# Fitting a nanobody to a winged helix-turn-helix protein

How does a binder grip a small nonpolar patch surrounded by charges of both signs? This site on a winged helix-turn-helix domain-containing protein from unclassified Spirochaetota poses that problem: tyrosine, leucine and valine lie among glutamates and arginines, so a charge that suits one neighbour may repel the next.

Target sequence: MSKAAGEDRVVARIAECAETVAGALGEVGEINILRLSEYLGERSALTYQALGWLAHEGRIRYRQSESQVFVSLTEEEKRKHENDKSKRR

Starting nanobody (VHH): EVQLVESGGGLVQAGGSLRLSCAASGSTSSDDYYGWYRQAPGKQRVVVASIDPDGSTIYSNSVKGRFTISRDNAKNTVYLQMNSLKPEDTAVYYCWLMDTNENRYWGQGTQVTVSS

Predicted complex (target, then binder):
């Protein structure tokens, strides 16, 4: 395994954070996107990039309410999250 | 530099209570964010609670109504009151701190074991 350039490591970190965010959304349900980084204890820039990653993959959905934006897993992704929990027993 | 030291873990029977403490030292601020995550044997870390500088909290659904995070800025200490403990709460609990520059710190963890 090569230690690739810093850009390769950044993309890998975003993808890893995306899985962390998906897991967190499965545990918390719906959350204001501005509160997600503080819930995780993760840098906000990385968290927003991870949300973009998940959005591009069609795994999350947004709900806008006045000036606030909330995020949650899609129904299909919620089912995958529940299946993963039972398999990890 | 910030250092975090967790304490208060131990063995408790199901239905019991424990109070975890996390003492922060070094270049801390009342504007810091705190939280707790836990890691059970063979599983990945999961965040269970966080608290912002204004005292606003967020909980995972698995602990809502049973756990309470709180902070005492005068002592640079954050707490996790754990009530109605269940065997599935068995894990090493880690405190974390994130400052306003988003530097992150965590402690060595404290073991919580809930027996049936």
């Amino acid at each position: 395994m090569s230690k690739a350039a810093g850009e390769d490591r950044v993309v890998a970190r975003i993808a890893e954070c995306a899985e962390t965010v998906a897991g967190a959304l499965g545990e918390v349900g719906e959350i204001n996107i501005l509160r997600l980084s503080e819930y995780l204890g993760e840098r906000s820039a990385l968290t927003y990039q991870a949300l973009g990653w998940l959005a591009h993959e069609g795994r999350i959905r947004y709900r806008q309410s006045e000036s606030q934006v909330f995020v949650s897993l899609t129904e299909e992704e919620k089912r995958k999250h529940e299946n993963d929990k039972s398999k990890r027993r | 530099e910030v250092q975090l030291v967790e304490s208060g873990g131990g063995l408790v029977q199901a239905g019991g209570s424990l109070r975890l403490s996390c003492a922060a030292s070094g270049s801390t601020s009342s504007d810091d964010y705190y939280g707790w995550y836990r890691q059970a044997p063979g599983k990945q870390r999961v965040v269970v609670a966080s608290i912002d500088p204004d005292g606003s909290t967020i909980y995972s659904n698995s602990v809502k109504g049973r756990f309470t995070i709180s902070r005492d800025n005068a002592k640079n200490t954050v707490y996790l009151q754990m009530n109605s403990l269940k065997p599935e709460d068995t894990a090493v609990y880690y405190c974390w701190l994130m400052d306003t520059n988003e530097n992150r710190y965590w402690g060595q963890g404290t073991q919580v074991t809930v027996s049936s």

Residues are numbered sequentially along each chain, not by an antibody scheme. Every structure and every verdict on binding comes from computation rather than measurement.

In the starting complex, the binder's CDR1 and CDR2 loops face the target helix bearing Arg35, Glu38 and Tyr39. CDR3 follows the target from Leu40 to Ser44, mostly a loop, and the framework reaches target Glu27 and Val28. Each mutant is built on and compared with the current lead, the best design so far, which at first is the starting nanobody.

## The helix and its adjoining loop

Is the predicted effect of Y33W/I58L/R104K on affinity positive, negative, or null?

Result: Negative. In the current lead, Tyr33 in CDR1 rests against target Glu38, Ile58 in CDR2 against target Ile31, Arg35 and Tyr39, and Arg104 in CDR3 forms a salt bridge with target Glu42. Each mutation keeps its chemical class, so shape may matter, but the mutant has no reliable pose to show where.

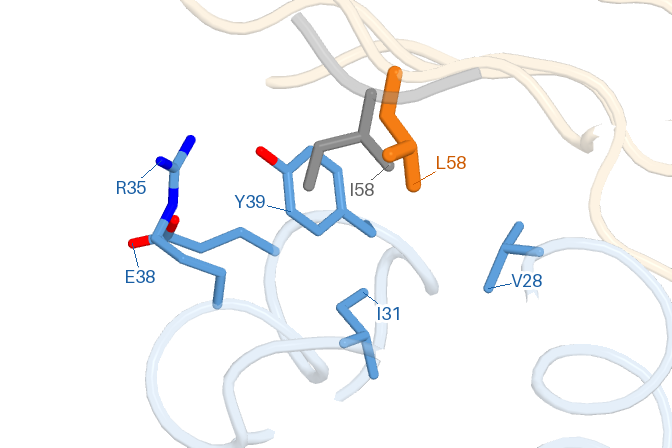
I58L near target Ile31, Arg35 and Tyr39, with the old side chain gray, the new one orange and target residues blue. Here and below, any dashes link polar atoms that lie close in one sampled model; the discussion ignores those that don't recur across predictions.

Is it correct to say that D54E/S56D/M98K outperforms the current lead in modelled binding?

Result: Incorrect; performance is on par, and the lead stays. Binder Lys98 trades methionine's packing against target Gly41 and Glu42 for hydrogen bonds to Ser37 and the Glu42 backbone. Binder Asp56 loses serine's hydrogen bond to target Arg35, while position 54 makes no lasting contact either way. Gains and losses may cancel.

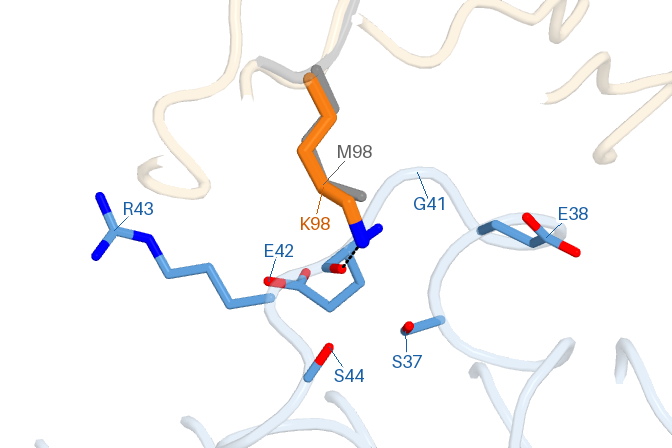
M98K near target Ser37, Gly41 and Glu42.

## CDR2 and target Tyr39

Would Y33T/S50A/Y59E be expected to tighten or loosen the grip on the target?

Result: Loosen it. The binder gives up the Tyr33 ring beside target Glu38, alters Ser50 against target Tyr39, and puts a charge where Tyr59 grazes target Val28 and Tyr39. The mutant cannot be placed with confidence, and no single mutation can be blamed.

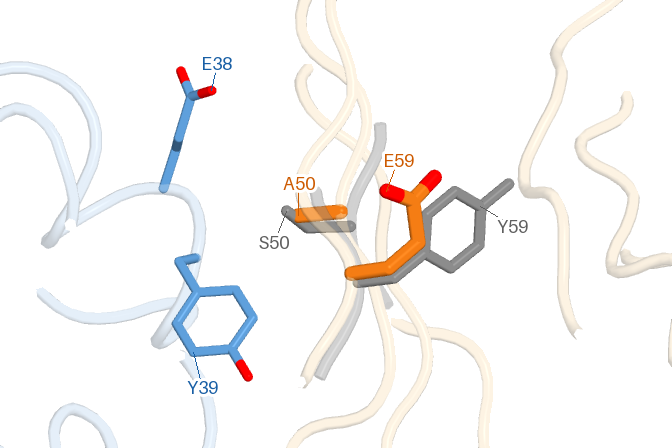
S50A and Y59E with target Glu38 and Tyr39.

Is the computed effect of Y33N/S50H/D52N on affinity positive, negative, or null?

Result: Strongly negative. Neutralizing binder Asp52 should ease repulsion from target Glu38, yet no dependable pose emerges. Histidine may crowd target Tyr39 where the small Ser50 fits, or the binder may miss its Tyr33 ring.

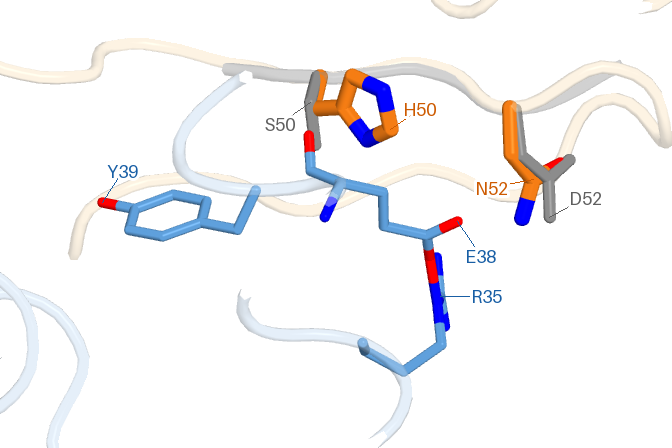
S50H and D52N laid onto the current lead's pose, beside target Arg35, Glu38 and Tyr39.

Is it correct to expect S50A/D54E to outperform the current lead in binding?

Result: Correct; it is predicted to bind better and becomes the current lead. Binder Ala50 lies against target Tyr39 just as serine does, and position 54 still has no steady partner. A nonpolar methyl group may suit the aromatic ring, but the contacts do not explain the gain or assign it to either mutation.

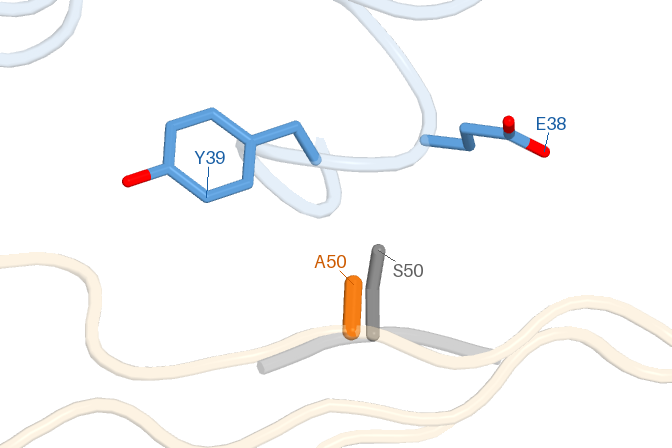
S50A beside target Glu38 and Tyr39.

Would A50D/D52G tighten or loosen the modelled grip?

Result: Loosen it greatly. In the current lead, Ala50 meets target Tyr39, and Asp52, though near target Glu38, now forms a salt bridge with Arg35. The mutant has no trustworthy pose. Burying a carboxylate against a ring is probably costly, and glycine cannot keep the bridge.

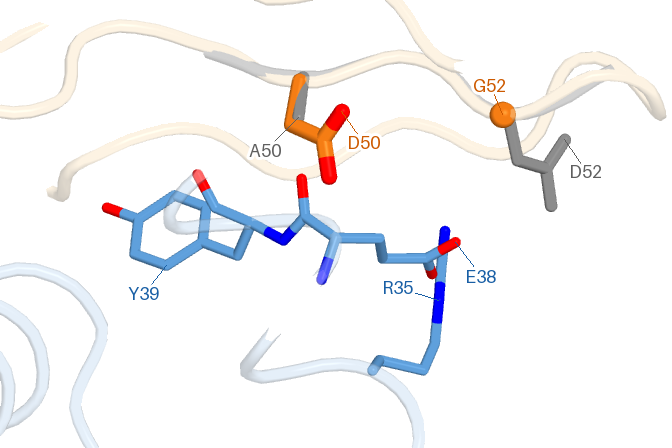
A50D and D52G laid onto the current lead's pose, with target Arg35, Glu38 and Tyr39.

## Across the site, from target Arg35 to Ser44

Is S56A/E102K predicted to have a positive, negative, or null effect on affinity?

Result: Negative, by a wide margin. Binder Ser56 hydrogen-bonds to target Arg35, while Glu102 in CDR3 lies against target Arg43 and hydrogen-bonds to the side chain and backbone of Ser44. Alanine lacks the hydroxyl, and lysine would bring a positive charge toward Arg43. Either could explain why the mutant finds no convincing placement.

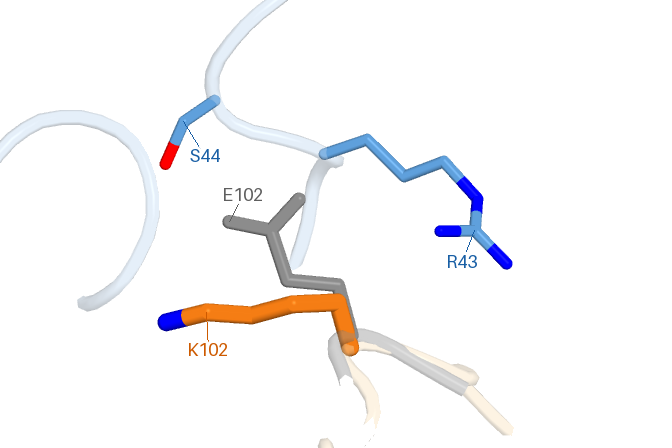
E102K with target Arg43 and Ser44.

Is it correct to say that Y33R/A50R/I58Q beats the current lead in predicted binding?

Result: Incorrect; it underperforms. The binder adopts a different pose, in which its residue 33 loses target Glu38 and its Arg50 leans on Glu38 instead of Tyr39. Binder Gln58 only brushes Glu38, giving up isoleucine's contacts with target Ile31, Arg35 and Tyr39. Long polar side chains seem a poor substitute for that packing.

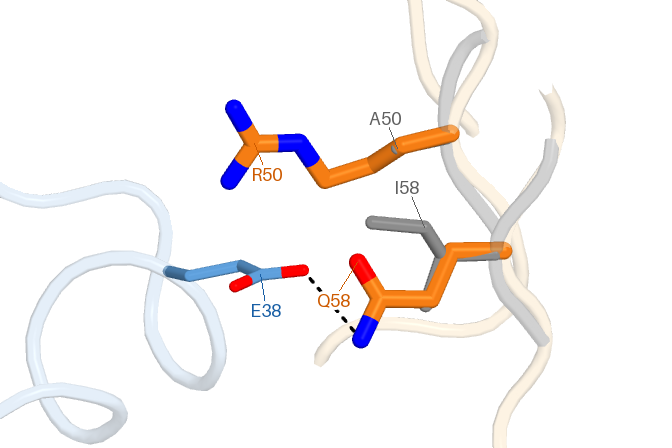
I58Q and A50R near target Glu38, with the old binder laid onto the new pose.

Would M98L/R104Y be predicted to tighten or loosen the hold on the target?

Result: Loosen it sharply. Binder Met98 and Arg104 both touch target Glu42, the arginine forming a salt bridge despite lying near target Arg13 and Arg43. With no credible pose for the mutant, lost charge pairing cannot be told apart from a poor fit of either new side chain.

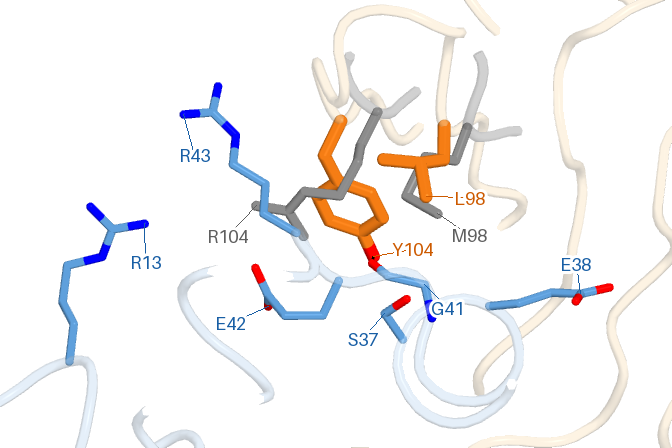
R104Y and M98L with target Arg13, Glu42 and Arg43.

Is the modelled effect of Y33I/S56N/Y59F on affinity positive, negative, or null?

Result: Strongly negative. Binder Tyr59, marginal at the interface, loses only a hydroxyl. Disturbing binder Tyr33 against target Glu38, or the bond from binder Ser56 to target Arg35, seems a likelier cause, though the mutant's placement is too uncertain to tell.

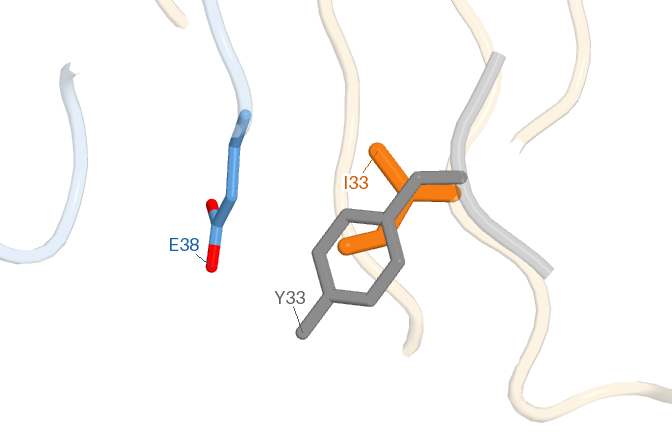
Y33I beside target Glu38.

## CDR3 and target Gly41 to Ser44

Is it correct to expect Y59T/E102W to bind better than the current lead?

Result: Incorrect; it is predicted to bind far worse. Binder Tyr59 has little contact to lose, whereas tryptophan at 102 cannot accept hydrogen bonds from target Ser44 as glutamate can. That loss, along with the added bulk, may be why no clear pose forms.

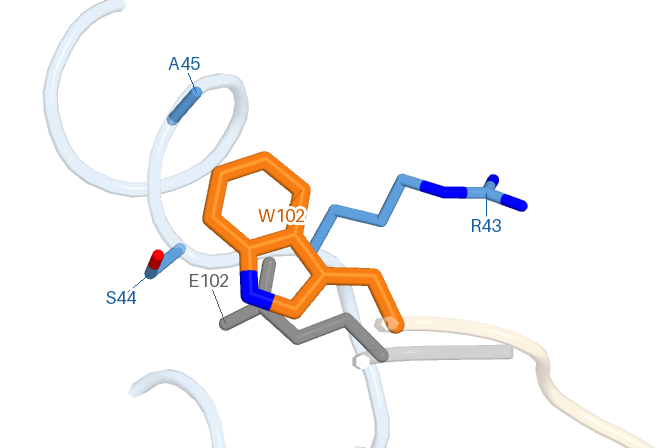
E102W laid onto the current lead's pose, near target Arg43, Ser44 and Ala45.

Would Y33F/S56V/E102D tighten or loosen the computed grip?

Result: Loosen it greatly. Binder Asp102 keeps the charge but may be too short to reach target Ser44. The binder also loses hydroxyls at 33, beside target Glu38, and at 56, bonded to target Arg35. Without a reliable pose, reach is only one possible explanation.

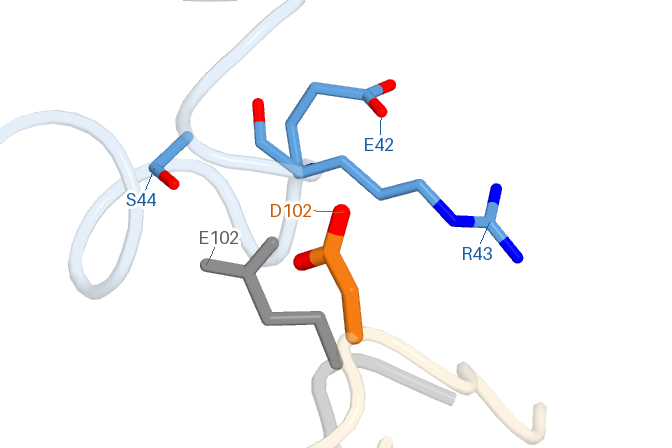
E102D laid onto the current lead's pose, with target Glu42, Arg43 and Ser44.

Is the expected effect of Y33T/Y59H/R104W on affinity positive, negative, or null?

Result: Negative, and heavily so. Besides altering its peripheral Tyr59, the binder loses the ring that meets target Glu38 and swaps its salt bridge to target Glu42 for a bulky indole. The pose is unresolved, but weakening helix and loop contacts together could account for the drop.

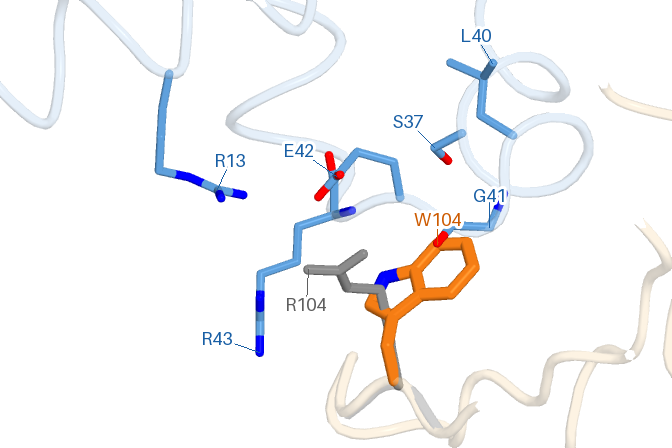
R104W laid onto the current lead's pose, near target Arg13, Gly41, Glu42 and Arg43.

Is it correct to say that E102V/R104I outperforms the current lead in computed binding?

Result: Incorrect; it falls far behind. These branched, nonpolar side chains can reproduce neither the hydrogen bonds from binder Glu102 to target Ser44 nor the salt bridge from binder Arg104 to target Glu42. No firm pose appears, perhaps because CDR3 loses too much polar anchoring.

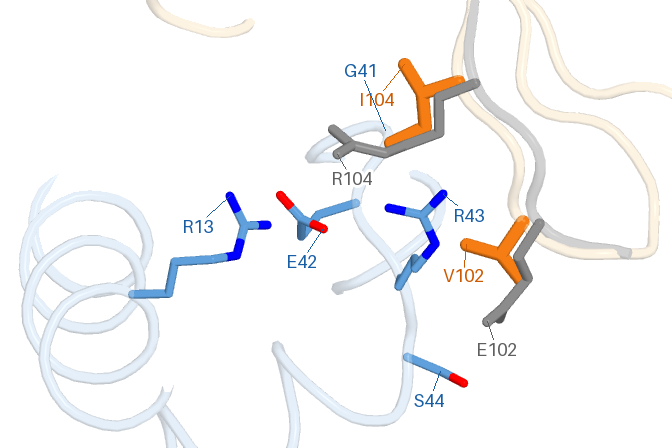
E102V and R104I laid onto the current lead's pose, with target Glu42, Arg43 and Ser44.

## Around target Arg35, Glu38 and Arg43

Would D52N/Y59R/M98K/R104L be expected to tighten or loosen the grip?

Result: Tighten it, and this mutant becomes the current lead. Binder Asn52 gives up the salt bridge to target Arg35 but hydrogen-bonds to Glu38, which aspartate would repel. Binder Lys98 replaces packing against target Glu42 with hydrogen bonds to the Ser37 and Glu42 backbone. Binder Leu104 rests on target Gly41 and Glu42, losing a salt bridge but removing a positive charge near target Arg13 and Arg43. Binder Arg59 only skims target Glu27 and Val28.

Elsewhere in the binder, Val47 moves from target Tyr39 and Leu40 to Ala24, Ser60 gains a hydrogen bond to target Glu27, Trp96 gains contact with target Tyr39, and Ser56 loses its bond to target Arg35. Relief of repulsion plausibly helps, but no mutation earns the credit alone.

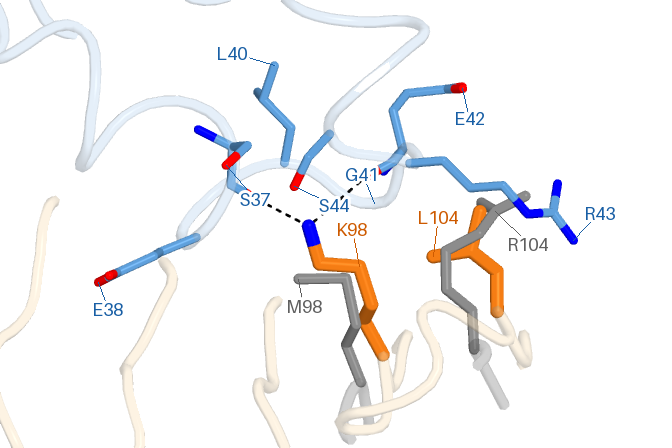
R104L and M98K with target Ser37, Gly41, Glu42 and Arg43.

Is the predicted effect of P53D/S56E/D99V on affinity positive, negative, or null?

Result: Positive, so these mutations join the current lead. Where binder Ser56 hardly reaches target Arg35, Glu56 forms a salt bridge with it. Binder Asn52 also gains packing and a hydrogen bond with target Tyr39. These gains may outweigh placing binder Asp53 near the like charge of target Glu38, where proline has no steady contact. Binder position 99 has no lasting partner before or after.

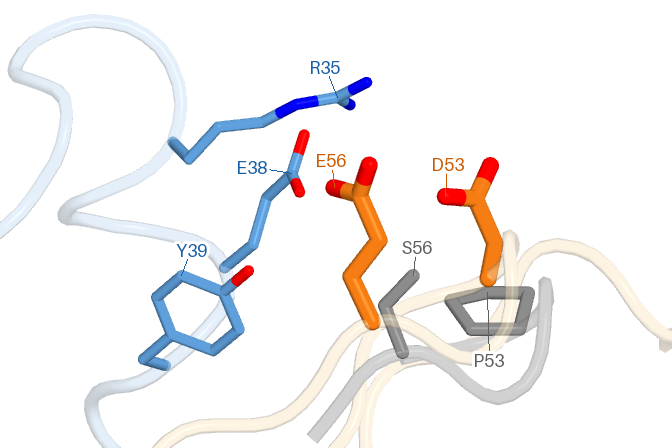
S56E and P53D with target Arg35, Glu38 and Tyr39.

Is it correct to expect Y34W/N103H to outperform the current lead?

Result: Incorrect; predicted binding is on par, and the lead stays. Binder position 34 in CDR1 has no steady target contact in either form, and position 103 in CDR3 loses only a glancing touch with target Arg43. Framework Lys43 also parts from target Arg88, at no evident cost.

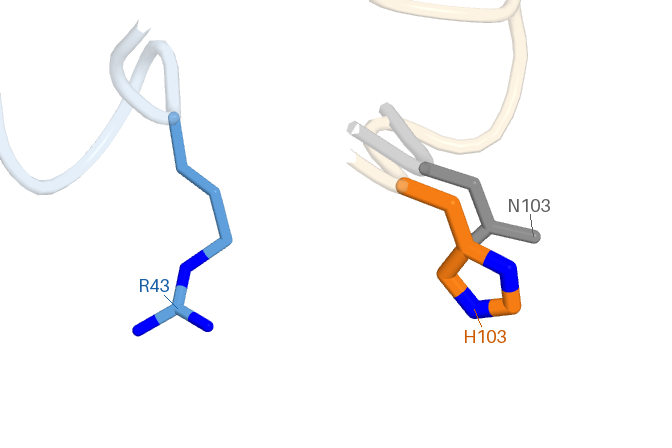
N103H with target Arg43.

## The whole interface

The best design overall carries S50A/D52N/P53D/D54E/S56E/Y59R/M98K/D99V/R104L. It is predicted to bind far better than the starting nanobody, with moderate confidence in the modelled interface.

Final sequence: EVQLVESGGGLVQAGGSLRLSCAASGSTSSDDYYGWYRQAPGKQRVVVAAINDEGETIRSNSVKGRFTISRDNAKNTVYLQMNSLKPEDTAVYYCWLKVTNENLYWGQGTQVTVSS

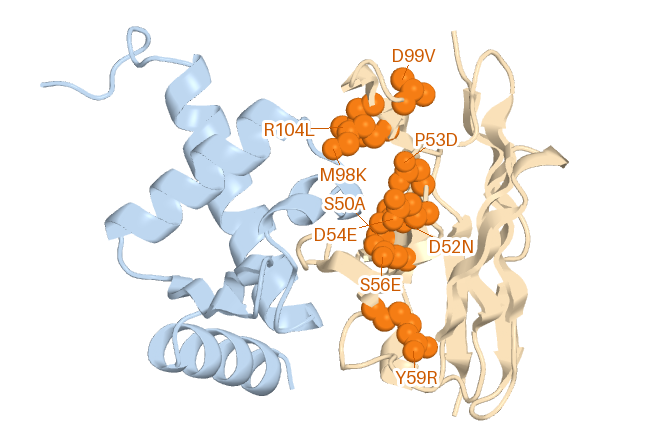
The final complex, with the target pale blue, the binder pale orange and side chains that differ from the start as orange spheres.

Around target Tyr39, the predictions favor nonpolar packing from a small Ala50, a branched Ile58 and Trp96, which also covers target Leu40 and Gly41. Beside these, they favor a neutral binder Asn52 that hydrogen-bonds to target Glu38 and Tyr39, and long acidic side chains at binder 54 and 56, both paired with target Arg35 in the final model. Framework Ser60 and Asn61 hold target Glu27, although they, like Trp96, are never varied.

Along the target loop, the favored binder offers Lys98 to backbone carbonyls, Glu102 to target Ser44, and Leu104 to target Gly41 and Glu42, where a salt bridge appears dispensable.

The predictions disfavor replacing binder Tyr33, Ile58 or Glu102, even conservatively, putting bulk or charge at 50, and placing an aromatic ring at 104. Because every mutant combines several mutations, these preferences are inferred from patterns rather than established one position at a time.